Designing an antibody Fv against a Clostridium head-tail connector protein

Target sequence: MTNYFRELTLNEAKKHLRVYHDEDDELIKMYINISQSLMDGLVGTNYYYNSKDVEMSKLLQLMYVADMYENSNSFVTSDTQKNKMAINILHLLSLSKPQE

Starting Fv (heavy chain H: and light chain L:, each numbered sequentially): VH: DVQLQESGPSLVKPSQTLSLTCSVTGDSISSGIWSWIRKFPGNRLEYMGYVFYDGQAEYNPSLKSRISITRDTSKNQYYLDLNSVTTEDTATYYCANFGLDYWGQGTLVTVSA VL: DIVLTQSPATLSVTPGNSVSLSCRASQSISYSLHWYQQKSHESPRLLIKAASTRMSGIPSRFSGSGSGTDFTLSINSVETEDFGMYFCQQGWSTPFTFGGGTKLEIK

The predicted pose of the binder on its target:
């Protein structure tokens, strides 16, 4: 099985957040790591073996990073977990299988 | 590997609270998202709601404030409470993971005076 | 809520023949439509996810197609173990909903 896993990059996250300074780089890197662990705990890691699902997971991850960044005084994910697109992605990732 | 098993009373009186337990083996509920579904007589399925490992839950609006889904990670169990039941709540209740690819065997709950 | 309308309600078929089951959504759900089989006294079994992706262990005679609002589950050369209830389920928008089911029975 081919592992298609890739990290969400700092540049991807900053572009999504529309952050054009470097002052929060270490904070954003922390949110990238936390969101990755959160997604893997919610849906497992089968999606690593499906390249389309890995890229779909990055859309979801950006939603989590934005949620955490906009609530910088707390580590909340509630806006993402109520978002209909995020729930659709979570459901599909939960059903992921390795691609041929 | 993952197995889910419903437990609780098979008979509940109108106006009481229906309380069910889902016991999960082969995986930990300290992560993931966990669901309750019911099947009415006549083969109608209803997705009742789900709970994240951290206790955040979302419910079918048709059940409004009657429903509560909670969990106990130390017991690897999650729970359904449905308040103020009527005979229309008679159904087979299933626990399942969020993806609905793992289901419990189901437990019939009859609401009758 | 998104309504899923399954047709026909009952489908009688002689083993060896092929059938198609319809599921129509009240609004576009893209490809977020999943198919389940449920035999008497059993829990539902996921057959097809995301309109067309067959789950591991599901026979190749089962296939799914469609997107948007119109979806089809096809069973090529029905076997005796295929008789039972079939449900579609949408995962596009909460609350997730199921269709009313199609009963596949021996003719």
């Amino acid at each position: 099985m081919t592992n298609y896993f890739r990290e969400l990059t700092l540049n991807e996250a900053k572009k999504h957040l529309r952050v054009y300074h470097d002052e929060d780089d270490e904070l954003i890197k922390m949110y990238i790591n936390i969101s990755q662990s959160l997604m893997d705990g919610l849906v497992g890691t089968n999606y690593y073996y499906n390249s389309k699902d890995v890229e779909m997971s990055k859309l979801l991850q950006l939603m989590y990073v934005a949620d955490m960044y906009e609530n910088s005084n707390s580590f909340v994910t509630s806006d993402t977990q109520k978002n209909k697109m995020a729930i659709n992605i979570l459901h599909l990732l939960s059903l992921s299988k390795p691609q041929e | 590997d993952v197995q889910l098993q419903e437990s609780g009373p098979s008979l509940v009186k109108p106006s009481q609270t229906l309380s069910l337990t889902c016991s999960v083996t082969g995986d930990s509920i300290s992560s993931g998202i966990w669901s309750w579904i019911r099947k009415f007589p006549g083969n109608r399925l209803e997705y009742m709601g789900y709970v994240f490992y951290d206790g955040q839950a979302e419910y079918n609006p048709s059940l409004k404030s009657r429903i509560s889904i909670t969990r106990d990670t130390s017991k690897n169990q999650y729970y359904l409470d449905l308040n103020s039941v009527t005979t229309e709540d008679t159904a087979t209740y299933y626990c399942a993971n969020f993806g609905l690819d793992y289901w419990g065997q189901g437990t019939l709950v009859t609401v009758s005076a | 809520d998104i309504v899923l309308t399954q047709s026909p309600a009952t489908l009688s078929v002689t083993p060896g023949n092929s059938v198609s089951l319809s599921c129509r959504a009240s609004q576009s759900i893209s490809y977020s439509l999943h198919w389940y089989q449920q035999k008497s006294h059993e829990s539902p079994r996921l057959l097809i996810k995301a309109a067309s992706t067959r789950m591991s262990g599901i026979p190749s005679r089962f296939s799914g197609s469609g997107s948007g609002t119109d979806f089809t589950l096809s069973i090529n050369s029905v076997e005796t173990e295929d008789f039972g209830m079939y449900f579609c389920q949408q995962g596009w928008s909460t609350p997730f909903t199921f269709g009313g089911g199609t009963k596949l029975e021996i003719k």

Nothing here is measured in a lab: every structure and every outcome is a computed prediction.

1. What do H:Glu58Tyr and H:Gly99Ala together do to predicted binding? Result: They weaken it, and the starting design remains the incumbent, the best so far. H:Glu58 in CDR-H2 only grazes target Lys82, while H:Gly99 in CDR-H3 lies lightly against target His91, Ser94 and Leu95. The variant cannot be placed reliably, so its contacts offer no explanation and neither mutation can be singled out.

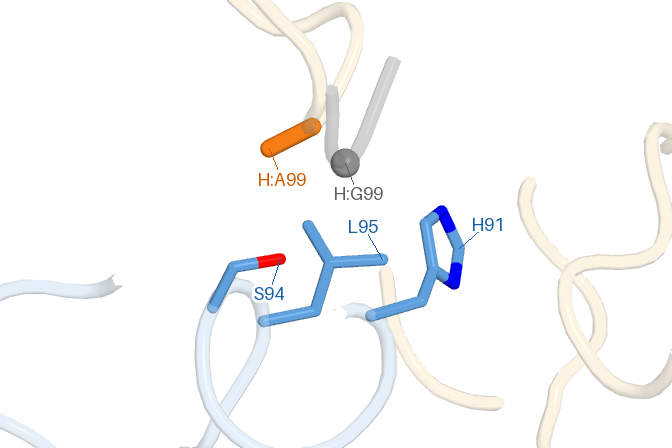
H:Gly99Ala beside target His91, Ser94 and Leu95, with the old side chain gray, the new one orange and target residues blue. Dashes in these pictures mark polar contacts in a single prediction; the text counts only contacts that most of the models share.

2. Is the Fv predicted to bind better with H:Gln56Glu and L:Trp92Tyr? Result: No, about the same, so neither is kept. In CDR-H2, H:Glu56 trades a hydrogen bond to target Gln81 for one to Ser78 and a salt bridge with Lys82. In CDR-L3, the smaller L:Tyr92 only brushes target Asn88, where tryptophan packs. Other contacts shift too, and gains and losses may cancel.

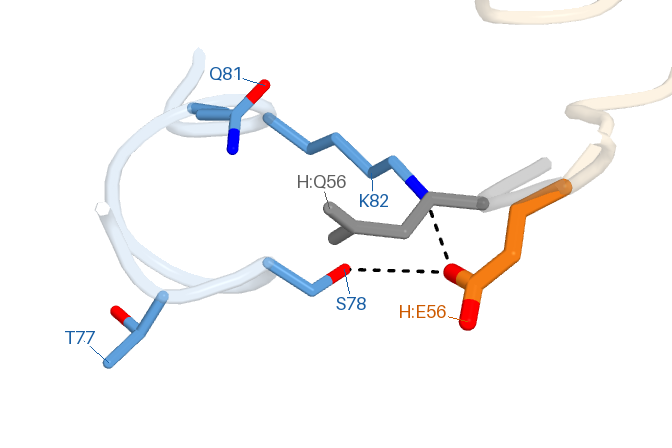
H:Gln56Glu with target Thr77, Ser78, Gln81 and Lys82.

3. In which direction does L:Arg54Lys shift predicted affinity? Result: Neither; it is essentially unchanged, and arginine stays. This CDR-L2 residue hydrogen-bonds to target Lys97 through its backbone both before and after. A backbone bond needs no particular side chain, which probably explains why the two basic residues are interchangeable.

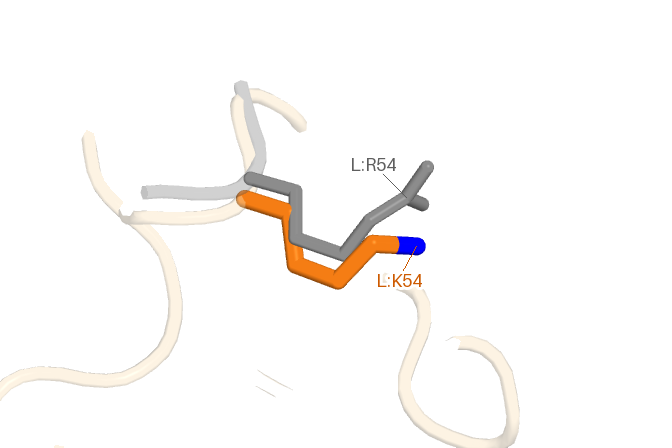
L:Arg54Lys, with no target residue near enough to be drawn.

4. Is L:His34Ser bad news for predicted binding? Result: No, it is neutral, and the incumbent stands. L:His34 in CDR-L1 hydrogen-bonds to and packs against target His91, whereas the short serine just skims target Leu95. Framework residue L:Leu46 also loses its packing on Leu95. These contacts appear dispensable in this design.

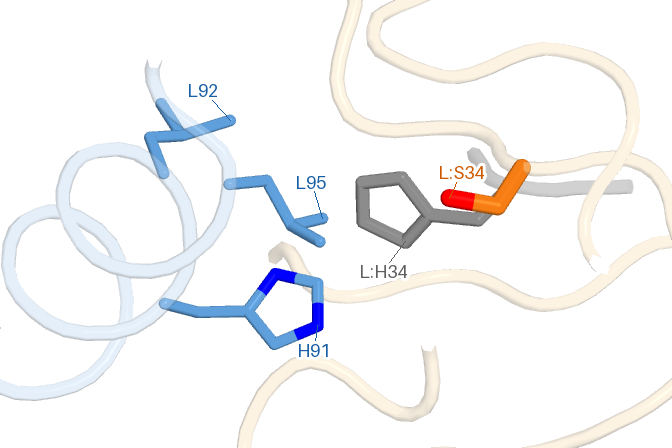
L:His34Ser with target His91, Leu92 and Leu95.

5. Is the L:Thr53Glu variant predicted to bind worse than the incumbent? Result: No, it is better and becomes the incumbent. The CDR-L2 threonine grazes target Lys97, and glutamate makes no lasting contact. Elsewhere, the H:Gly99 backbone gains a hydrogen bond to target His91 and L:Thr94 packs on target Ile87, while L:Tyr31 loses its packing on target Leu92 and L:Lys49 its bond to the target Leu95 backbone. The benefit may come from this resettling, or from negative charge near Lys97.

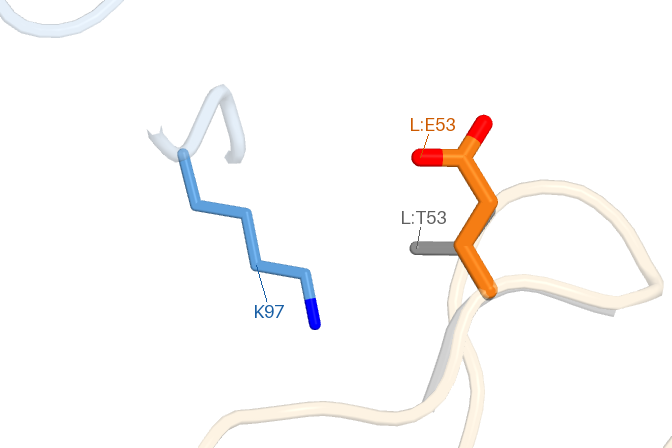
L:Thr53Glu with target Lys97.

6. Would L:Trp92Tyr on its own be worth keeping? Result: Yes, predicted binding improves, and it joins the incumbent. Tryptophan packs on target Asn88, while tyrosine only brushes Lys84 and Asn88, and the L:Gly91 backbone loses its hydrogen bond to Asn88. The contacts do not explain the gain, though a smaller, more polar ring may suit this polar patch. Trial 2 differs in both background and accompanying mutation.

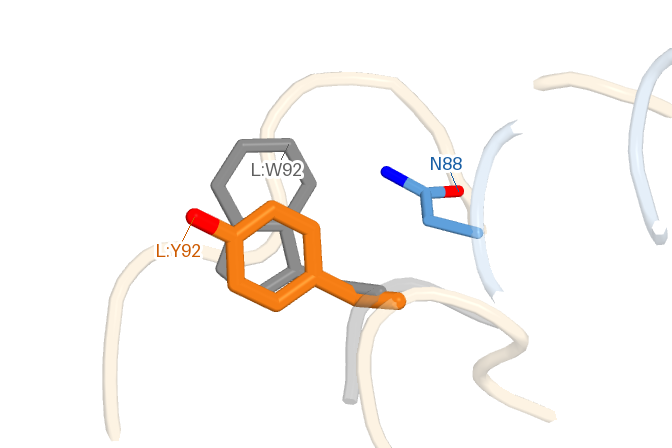
L:Trp92Tyr with target Asn88.

7. What do L:Met55Ser and L:Gly91Leu do to predicted binding? Result: They weaken it sharply and are dropped. L:Met55 in CDR-L2 grazes target Lys97, and L:Gly91 in CDR-L3 sits close to target Asn88 and His91. No dependable model of the complex emerges. Leucine may crowd the target helix where glycine leaves room, but the methionine replacement could also contribute.

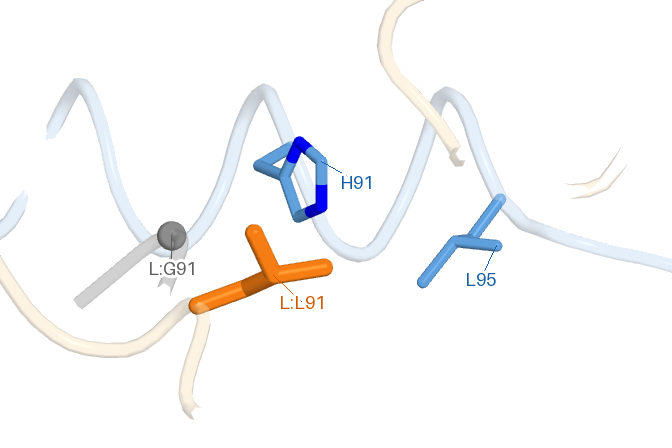
L:Gly91Leu with target His91 and Leu95.

8. Is the Fv predicted to bind better with H:Ser31Met and H:Gly32Ile? Result: No, far worse, and the incumbent stands. In CDR-H1, methionine keeps serine's packing on target Gly41 and adds a backbone-to-backbone hydrogen bond with Leu42. Isoleucine, however, loses the one that H:Gly32 makes with Gly41. H:Phe52 also shifts from target Leu42 toward Ile87 and Leu90. A branched side chain may disturb the close approach of the two backbones, although neither mutation is tested alone.

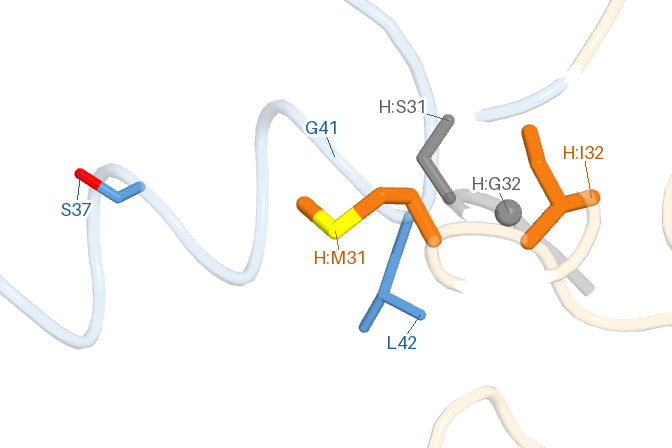
H:Ser31Met and H:Gly32Ile with target Ser37, Gly41 and Leu42.

9. In which direction do H:Gln56Glu and H:Gly99Ala shift predicted affinity? Result: Downward, so neither is kept. H:Glu56 again swaps the bond to target Gln81 for a salt bridge with Lys82. H:Ala99 packs on target Ser94 and Leu95 but loses glycine's backbone hydrogen bond to His91. Alanine here also features in the decline in trial 1, suggesting that even a methyl group is unwelcome.

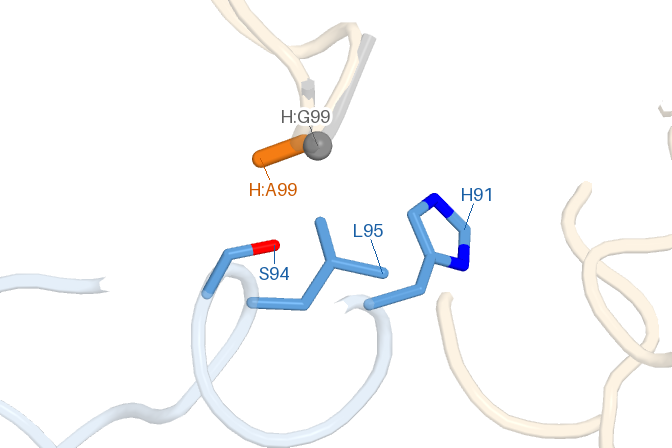
H:Gly99Ala with target His91, Ser94 and Leu95.

10. Are H:Ser31Gly and L:Tyr92Trp bad news for predicted binding? Result: Yes, it suffers, and both are discarded. Without the serine side chain, H:Gly31 no longer packs on target Gly41 and merely skims it. Tryptophan, like tyrosine, only brushes target Lys84 and Asn88, though the L:Gly91 backbone bond to Asn88 returns. The decline fits the preference for tyrosine in trial 6, but the lost packing may matter too.

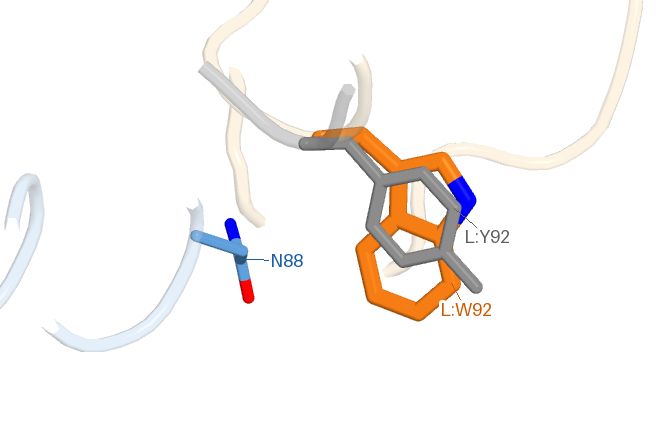
L:Tyr92Trp with target Asn88.

11. Is the H:Asp101Glu variant predicted to bind worse than the incumbent? Result: No, it is equivalent, and aspartate stays. This CDR-H3 residue packs on target Leu95, whereas the longer glutamate reaches target Lys97 and forms a salt bridge. Meanwhile L:Arg54 loses its backbone bond to Lys97, so one polar contact seems simply to replace another.

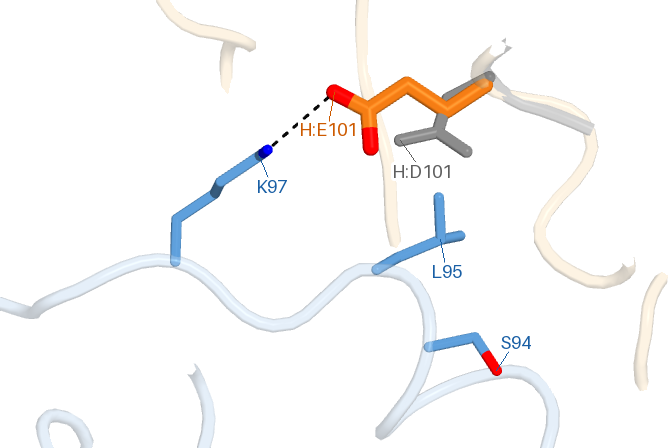
H:Asp101Glu with target Ser94, Leu95 and Lys97.

12. Would L:Ser32Leu be worth keeping? Result: No, predicted binding declines steeply. L:Ser32 in CDR-L1 hydrogen-bonds to target Asn88, and leucine can only pack against it. The H:Gly99 bond to target His91 also disappears. New contacts, from the L:Tyr92 backbone to Asn88 and from L:His34 to target Leu95, do not compensate. This single mutation suggests that the asparagine's amide needs a small polar partner here.

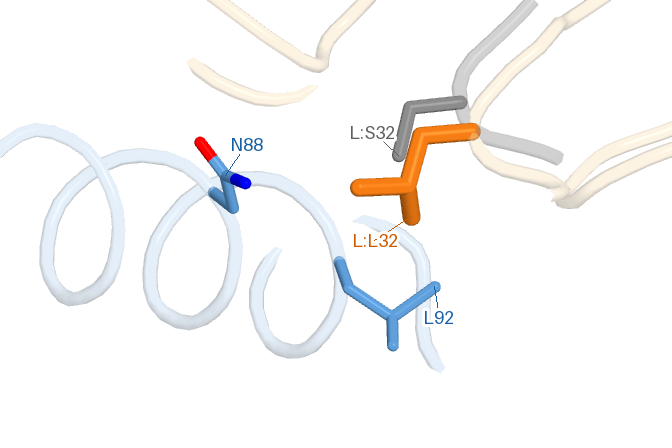
L:Ser32Leu with target Asn88 and Leu92.

13. What do H:Phe98Ile and H:Gly99Met do to predicted binding? Result: They weaken it greatly, and the incumbent stands. In CDR-H3, H:Phe98 packs on target Leu90 and His91, and the H:Gly99 backbone bonds to His91. The variant has no trustworthy bound arrangement. Removing the flat ring and adding bulk beside the helix could each be harmful, and their effects cannot be separated.

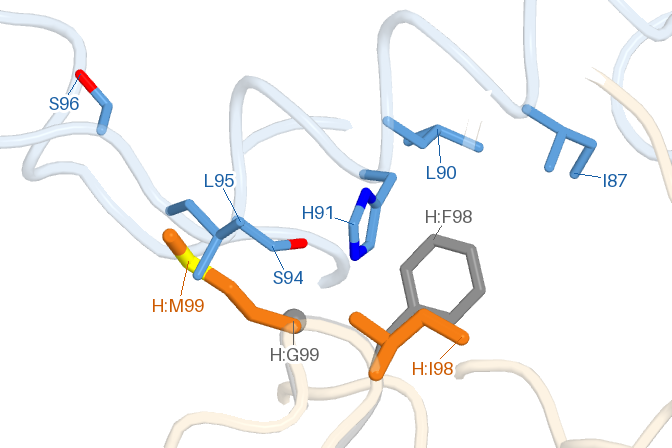
H:Phe98Ile and H:Gly99Met laid onto the incumbent's pose, with target Ile87, Leu90, His91, Ser94, Leu95 and Ser96.

14. Is the Fv predicted to bind better with H:Phe52Leu and L:Thr94Leu? Result: Yes, and both enter the incumbent. In CDR-H2, H:Leu52 keeps phenylalanine's packing on target Leu42 but gives up Gln81. In CDR-L3, L:Leu94 packs on target Ile87, as threonine does. L:Arg54 loses its backbone bond to target Lys97. Leucine plausibly matches both aliphatic partners better, but the credit belongs to the pair.

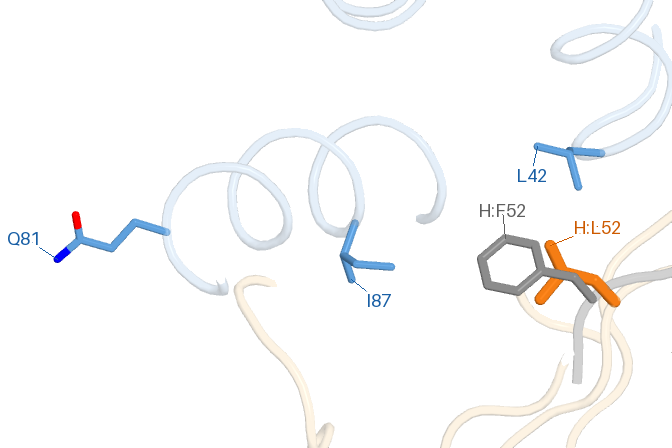
H:Phe52Leu with target Leu42, Gln81 and Ile87.

15. In which direction do H:Leu52Tyr and L:Tyr92Trp shift predicted affinity? Result: Downward, so both are dropped. H:Tyr52 keeps target Leu42 and adds packing on Gln81, while L:Trp92 packs on target Asn88 instead of brushing it. Backbone bonds return from L:Gly91 to Asn88 and from L:Arg54 to target Lys97. These added contacts do not account for the decline, which does agree with trials 6 and 10 in favoring L:Tyr92.

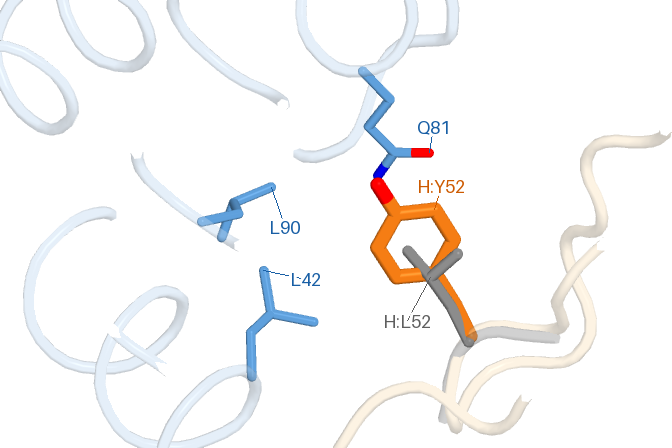
H:Leu52Tyr with target Leu42, Gln81 and Leu90.

16. Are L:Tyr31Phe and L:Gly91Thr bad news for predicted binding? Result: Yes, it suffers badly, and the incumbent stands. In CDR-L1, either ring at L:31 packs on target Leu92. Where glycine only skims the helix, L:Thr91 hydrogen-bonds to and packs on target His91, while L:Phe96 loses its packing there. Together with trial 7, this suggests that a side chain at L:91 intrudes, though the missing tyrosine hydroxyl could also count.

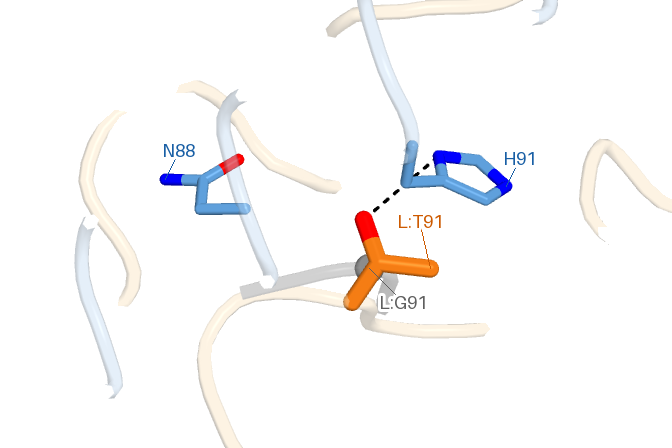
L:Gly91Thr with target Asn88 and His91.

17. Is the variant with H:Ser31Arg and H:Glu58Trp predicted to bind worse than the incumbent? Result: No, it is better, and both are kept. H:Arg31 only grazes target Gly41, on which serine packs. H:Trp58 packs on target Lys82, where glutamate has no lasting contact. At target Lys97, L:Lys49 gains packing and L:Arg54 regains its backbone bond. The broad indole lying against lysine's hydrocarbon stem may help, but neither mutation is isolated, and tyrosine at H:58 is part of the weaker pair in trial 1.

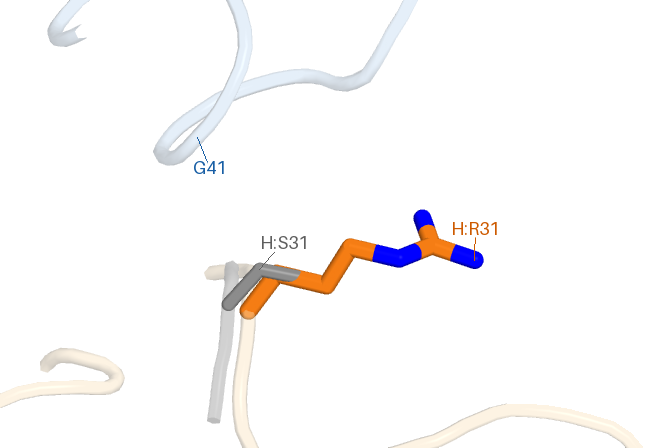
H:Ser31Arg with target Gly41.

This last incumbent is the best design overall, carrying H:Ser31Arg, H:Phe52Leu, H:Glu58Trp, L:Thr53Glu, L:Trp92Tyr and L:Thr94Leu. It is predicted to bind far better than the start, and its interface is modelled with confidence.

Final Fv: VH: DVQLQESGPSLVKPSQTLSLTCSVTGDSISRGIWSWIRKFPGNRLEYMGYVLYDGQAWYNPSLKSRISITRDTSKNQYYLDLNSVTTEDTATYYCANFGLDYWGQGTLVTVSA VL: DIVLTQSPATLSVTPGNSVSLSCRASQSISYSLHWYQQKSHESPRLLIKAASERMSGIPSRFSGSGSGTDFTLSINSVETEDFGMYFCQQGYSLPFTFGGGTKLEIK

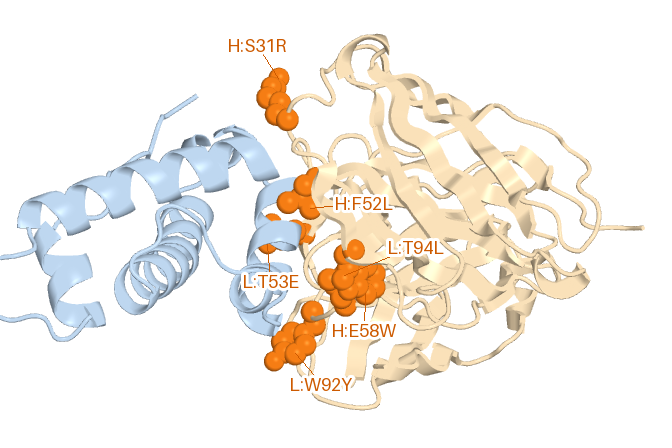
The whole final complex, with the target pale blue, the binder pale orange and side chains that differ from the start as orange spheres.

What does this target want from a binder? The predictions favor hydrophobic and aromatic cover along its helix from Ile87 to Leu95. L:Leu94 and L:Phe96 meet Ile87, H:Phe98 meets Leu90 and His91, and L:Tyr31 meets Leu92. H:Asp101 and L:Lys49 lie against Leu95. Within this stretch, target Asn88 favors the small hydrogen-bonding L:Ser32, and tyrosine over tryptophan at L:92.

At target Gly41 and Leu42, the favored design pairs a backbone bond from H:Gly32 with packing from H:Ile33 and H:Tyr53. It also has glutamate at L:53, near target Lys97, and tryptophan at H:58, on target Lys82. The support for H:Trp58, H:Arg31, H:Leu52 and L:Leu94 comes only from paired mutations.

The predictions argue against leucine at L:32 and against replacing H:Gly32, H:Gly99 or L:Gly91. Every variant that gives one of these glycines a side chain fares worse, though each also carries a second mutation. L:His34Ser, L:Arg54Lys and H:Asp101Glu are tolerated without benefit, and new salt bridges to target Lys82 or Lys97 bring no predicted gain in the variants tried. Room for close backbone approach appears to matter more than extra contacts.